The starting design was a 122-residue nanobody, modelled against a bacterial DUF2442 domain-containing protein with all three CDRs and part of its framework in contact.

Target sequence: MLPRVSHILANDDYTIKITFSNNEKKVYDCTKILKIEIFNELQDINYFKQARVKDGTIVWPHEQDICPDTLYLDAKEI

Starting nanobody: QVQLQESGGGLVQAGGSLRLSCAVSGSTLSISVMGWYRQAPGKQREFVASILSSGITFYRDSVKGRFTISRDNAKNTVYLQMNSLKPEDTAVYYCNANLRGEDEYAESPAYWGQGTQVTVSS

Residues are numbered sequentially along each chain, not by an antibody scheme. The nanobody's Ser32 in CDR1 and Arg100 and Ser108 in CDR3 met the target's loop residue Asp12. Its Val33 and the CDR2 residues Ser50, Leu52 and Phe58 gathered around target Tyr14, on a strand. Framework Tyr37 and Phe47, with Asn96 and Asn98 of CDR3, covered the target's largely helical stretch from Gln43 to Lys49.

All structures and outcomes here are computer predictions, not measurements. Each candidate was made by mutating the best nanobody so far, called the baseline, and was compared with it.

The first candidate, V33W, replaced a CDR1 valine that rested against target Tyr14 and Ile45. Predicted binding was greatly reduced. The model could not place the nanobody reliably, which suggests that tryptophan was too large for the space between those side chains.

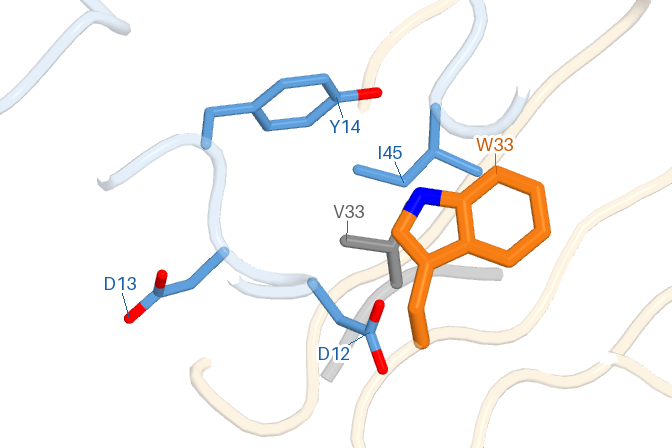
V33W near target Asp12, Asp13, Tyr14 and Ile45, with the old side chain gray, the new one orange and target residues blue. These views use one predicted model apiece and draw its polar contacts as dashes; only those that persist from model to model count as bonds in the text.

N96L changed the CDR3 asparagine that hydrogen-bonded to target Asn46. This candidate ranked worse, and its pose was uncertain. Leucine is similar in size but has no polar side-chain group, so the missing hydrogen bond was a likely cause.

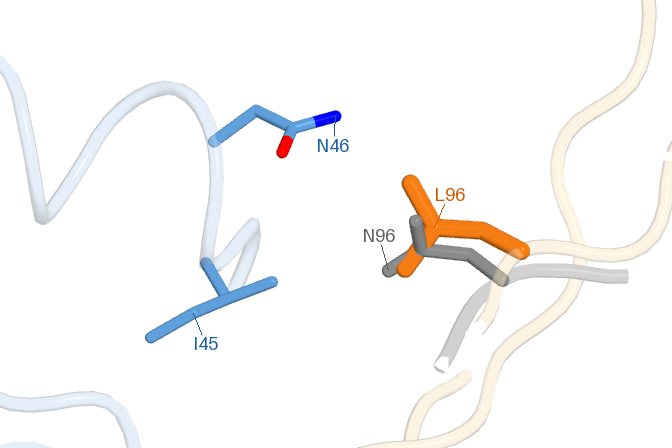
N96L beside target Ile45 and Asn46.

N98H+L99S altered adjacent CDR3 residues. Asn98 had lain against target Ile45 and hydrogen-bonded to Lys49, while Leu99 only grazed Asp12. The pair was predicted to improve binding and entered the baseline. His98 gave up the bond to Lys49, but hydrogen-bonded to Asp12 and Asn46 and packed against Asp12 and Ile45. Ser99 remained peripheral. The histidine looked like the useful change, though this candidate alone could not establish that.

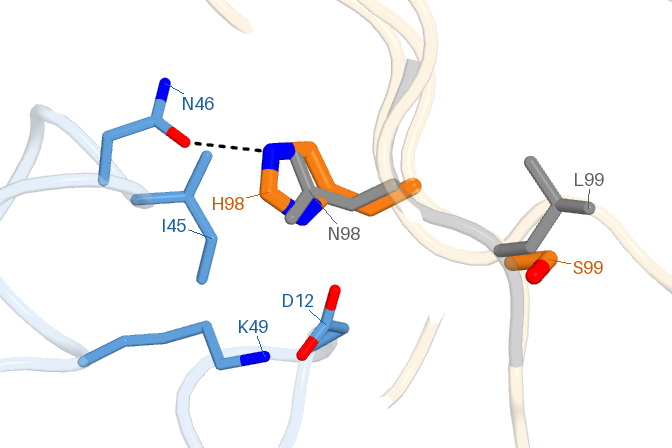
N98H+L99S with target Asp12, Ile45, Asn46 and Lys49.

H98N restored the asparagine while keeping Ser99, testing the histidine's links to target Asp12, Ile45 and Asn46 in isolation. Predicted binding was reduced. Asn98 merely leaned on Asp12, without either hydrogen bond. The longer histidine, with a nitrogen on each side of its ring, seemed better able to span the target's loop and helix.

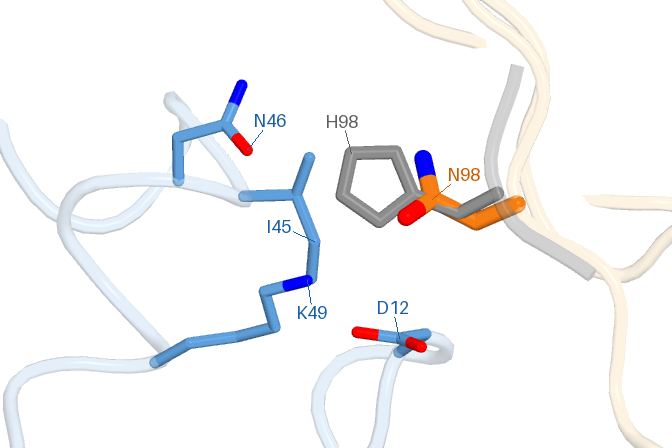
H98N with target Asp12, Ile45, Asn46 and Lys49.

In S32D+D103Y, the CDR1 serine had been hydrogen-bonded to the backbone of target Asp12, and the CDR3 aspartate had only brushed Leu9. The candidate ranked far worse and had no dependable pose. A new carboxylate beside target Asp12 and Asp13 could well be repelled, but the effect of Tyr103 could not be separated out.

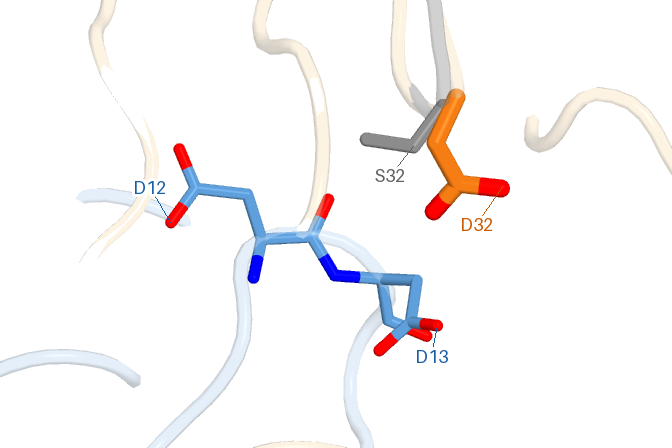
S32D, overlaid on the baseline pose, beside target Asp12 and Asp13.

Y59A trimmed a CDR2 tyrosine that had only marginal contact with target Gln43. Predicted binding was improved, and the mutation was carried forward. Ala59 was just as marginal to the interface, so the contacts did not explain the gain.

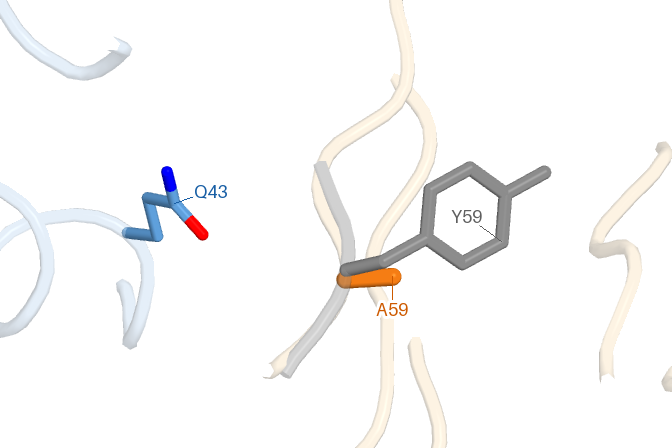
Y59A near target Gln43.

H98V put a small, branched hydrophobic residue in place of the histidine bonded to target Asp12 and Asn46. It was predicted to impair binding. Val98 hardly reached Asp12, Ile45, Asn46 or Lys49. The nanobody's Ser32 gained contact with Asp12, while its Val33 came off Tyr14. As with asparagine, a shorter side chain apparently could not do the histidine's bridging job.

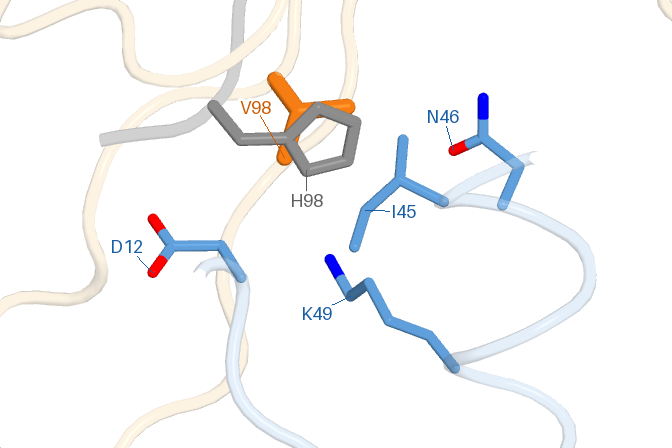
H98V among target Asp12, Ile45, Asn46 and Lys49.

R100N replaced a CDR3 arginine that, in this baseline, just skimmed target Asp13. The candidate ranked much worse, and no convincing pose emerged. So light a contact did not account for the drop, but a positive charge may have helped near this acidic loop even without close pairing.

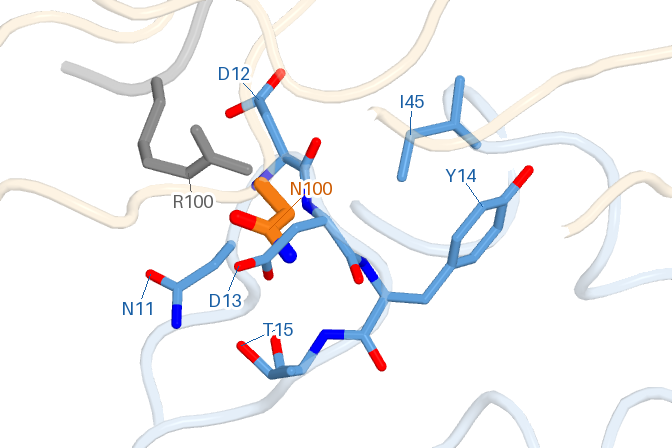
R100N, overlaid on the baseline pose, near the target's Asn11 to Thr15 segment and Ile45.

L52T shortened a CDR2 leucine lying against target Tyr14. This was predicted to improve binding, and Thr52 joined the baseline. Threonine kept the contact with Tyr14, while the nanobody's Val33 now also met Asp13 and its Ile56 met Thr31. The smaller side chain may have let the neighbouring residues settle closer to the target.

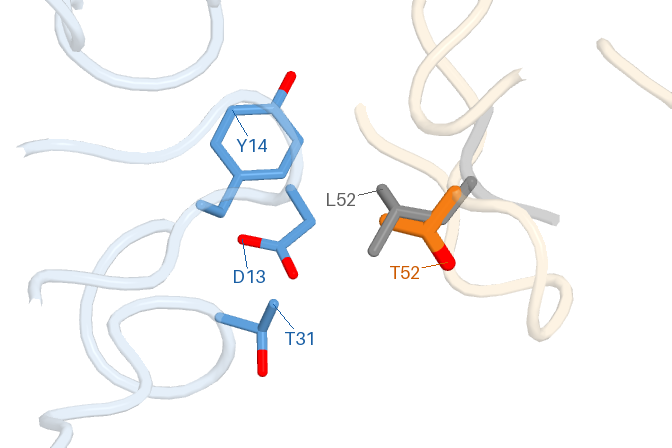
L52T with target Asp13, Tyr14 and Thr31.

S50Y+T57Q changed two CDR2 residues: Ser50 hydrogen-bonded to target Tyr14, and Thr57 had no consistent contact. Predicted binding was sharply reduced, leaving the pose unresolved. A tyrosine at position 50 might have both broken the bond and crowded the site, although Gln57 could have contributed.

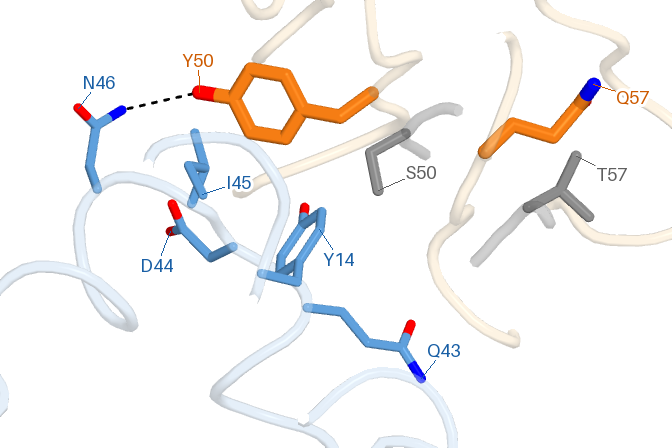
S50Y+T57Q with target Tyr14 and Gln43 to Asn46.

S50D+S108K replaced the same partner of target Tyr14, together with the CDR3 serine that sat against Asp12. It ranked far worse, again without a trustworthy pose. Burying a charge at position 50 could be costly, and lysine might not have fitted at 108. The pairing left the cause open.

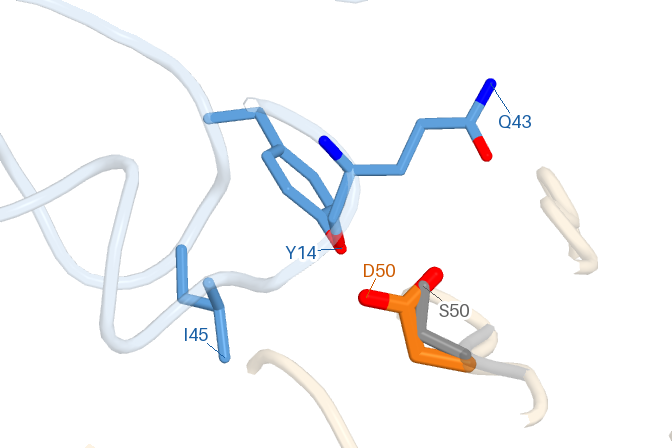
S50D, overlaid on the baseline pose, near target Tyr14, Gln43 and Ile45.

S108H changed only the serine resting on target Asp12. Predicted binding was essentially unchanged, and the baseline kept Ser108. The histidine made only glancing contact with Asp12 and Lys49, suggesting that close packing at this position mattered little.

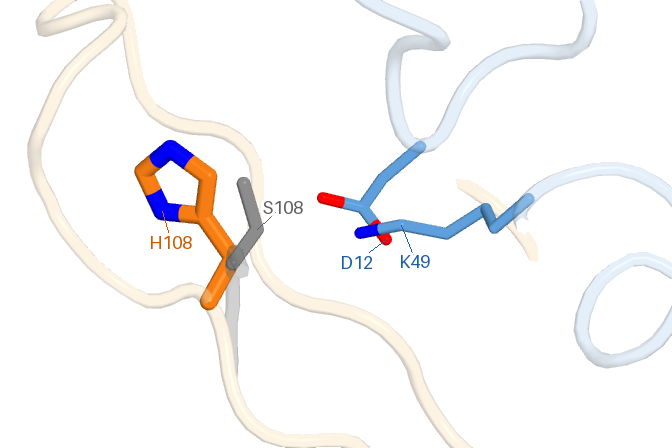
S108H near target Asp12 and Lys49.

T57D+F58R combined a mutation at the non-contacting Thr57 with one at Phe58, whose ring lay against target Tyr14, Thr31, Leu34 and Gln43. The pair was predicted to impair binding severely. Asp57 found no partner, and Arg58 retained Tyr14, Leu34 and Gln43 but not Thr31. Elsewhere, the nanobody's Val33 lost Asp13 and Tyr14, Ser32 shifted its bonding on Asp12, and His98 gained a bond to Lys49. A flexible, charged arginine was probably a poor substitute for an aromatic ring on this partly hydrophobic patch, though Asp57 may have shared the blame.

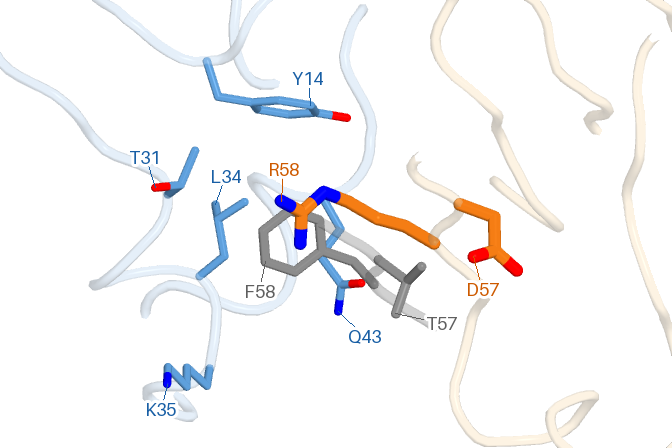
T57D+F58R with target Tyr14, Thr31, Leu34, Lys35 and Gln43.

H98N was then tried on the baseline containing Ala59 and Thr52, where the histidine still bonded to target Asp12 and Asn46. This time it ranked far worse. Asn98 packed against Asp12 and Ile45 and hydrogen-bonded to Lys49. The backbones of the nanobody's Ser99 and Ser108 gained bonds to Asp12 and Lys49 respectively, while Ile56 left Thr31. These new hydrogen bonds evidently did not make up for the histidine's bridge.

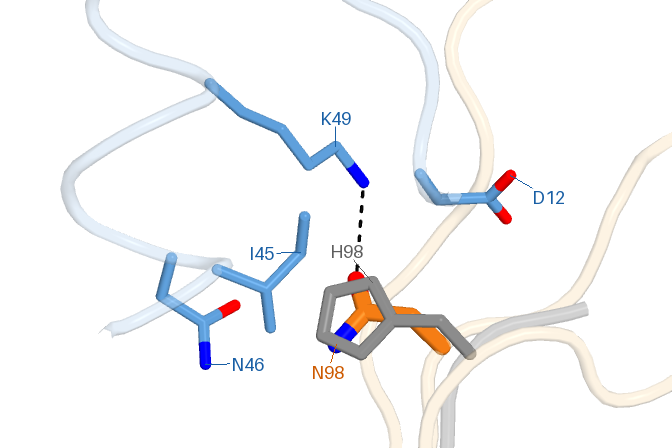
H98N in the Thr52 background, with target Asp12, Ile45, Asn46 and Lys49.

S50H+P109K exchanged the serine bonded to target Tyr14 and a CDR3 proline at the fringe of Asp12. Predicted binding was reduced. His50 lay against Asp44 and Ile45 and hydrogen-bonded to the Ile45 backbone, while Lys109 made no lasting contact. The nanobody's Val33 moved from Asp13 and Tyr14 to Asp12, and Ser32 again rearranged on Asp12. Loosening the hold on Tyr14 was a plausible cause, but losing the proline could also have altered CDR3.

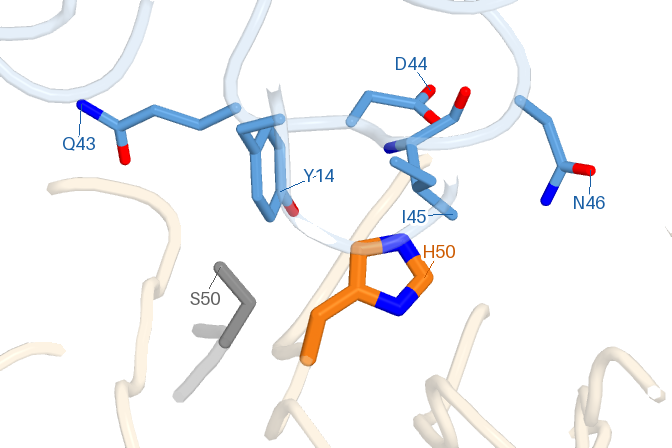
S50H with target Tyr14 and Gln43 to Asn46.

R100E reversed the charge of the arginine, which in this baseline formed a salt bridge with target Asp13. The candidate ranked worse. Glu100 had no stable contact with the target. Together with R100N, this suggested a preference for positive charge here, although charge alone did not explain why the neutral residue had suffered the larger drop, on an earlier baseline.

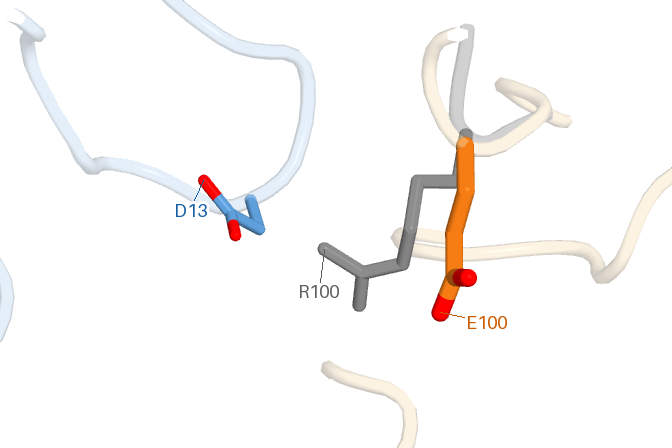
R100E near target Asp13.

L29F+H98N enlarged a CDR1 leucine with no regular target contact and again removed the histidine linking target Asp12 and Asn46. Predicted binding was greatly reduced, and the model settled on no clear pose. H98N alone had produced a large drop on this baseline, so little could be learned about Phe29.

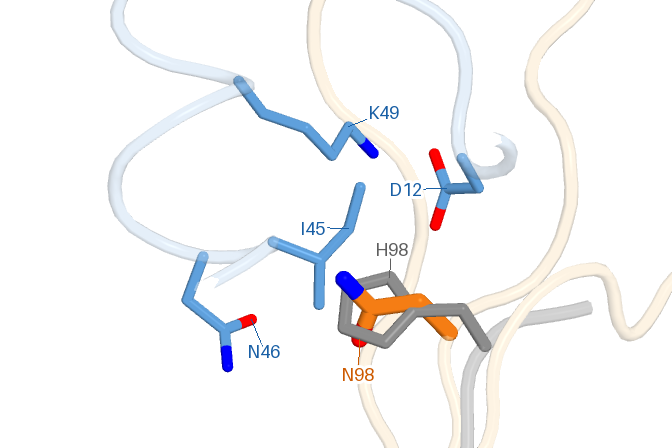
H98N from L29F+H98N, overlaid on the baseline pose, with target Asp12, Ile45, Asn46 and Lys49.

I56R replaced the CDR2 isoleucine that packed against target Thr31. It was predicted to impair binding strongly. Arg56 formed a salt bridge with Asp29 and both touched and hydrogen-bonded to Thr31, and the backbone of the nanobody's Ser108 bonded to Lys49. However, Val33 and Arg100 both lost target Asp13. Attractive contacts at one edge may have pulled the nanobody away from more valuable ones on the acidic loop.

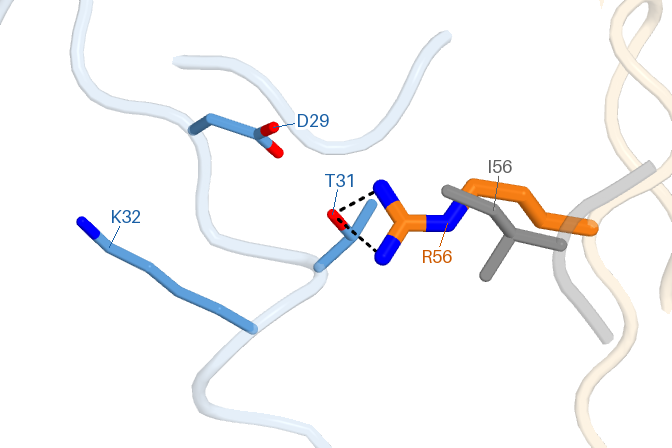
I56R with target Asp29, Thr31 and Lys32.

The best design overall carried L52T+Y59A+N98H+L99S. It ranked far better than the starting nanobody, and its interface was predicted with confidence.

Final nanobody: QVQLQESGGGLVQAGGSLRLSCAVSGSTLSISVMGWYRQAPGKQREFVASITSSGITFARDSVKGRFTISRDNAKNTVYLQMNSLKPEDTAVYYCNAHSRGEDEYAESPAYWGQGTQVTVSS

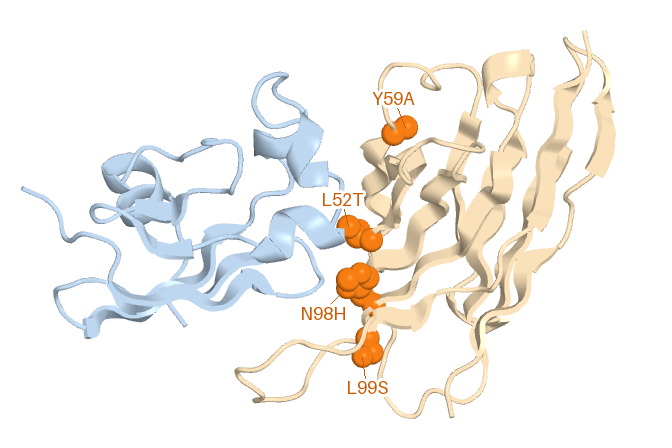
The final complex, with the target pale blue, the nanobody pale orange and the side chains that differ from the start as orange spheres.

Against this target, the predictions favor a binder that holds the acidic loop, Tyr14 and the region around Asn46 together. The best-supported choice is histidine at nanobody position 98, bridging target Asp12 and Asn46 over Ile45. They also favor positive Arg100 facing Asp13 and polar Asn96 bonding to Asn46. Framework Tyr37 and Phe47 covered target Gln43, Asp44 and Asn46, but were never varied.

Around target Tyr14, the predictions favor compact side chains, namely Val33 and Thr52, with nonpolar Ile56 against Thr31. Small, polar Ser50, aromatic Phe58 and uncharged Ser32 also look worth keeping, though they were only changed alongside other mutations. Alanine was preferred to tyrosine at 59 for unclear reasons, and position 108 tolerated histidine. The predictions argue against bulk beside Tyr14, acidic residues facing Asp12 and Asp13, and new salt bridges or hydrogen bonds gained at the expense of the central contacts.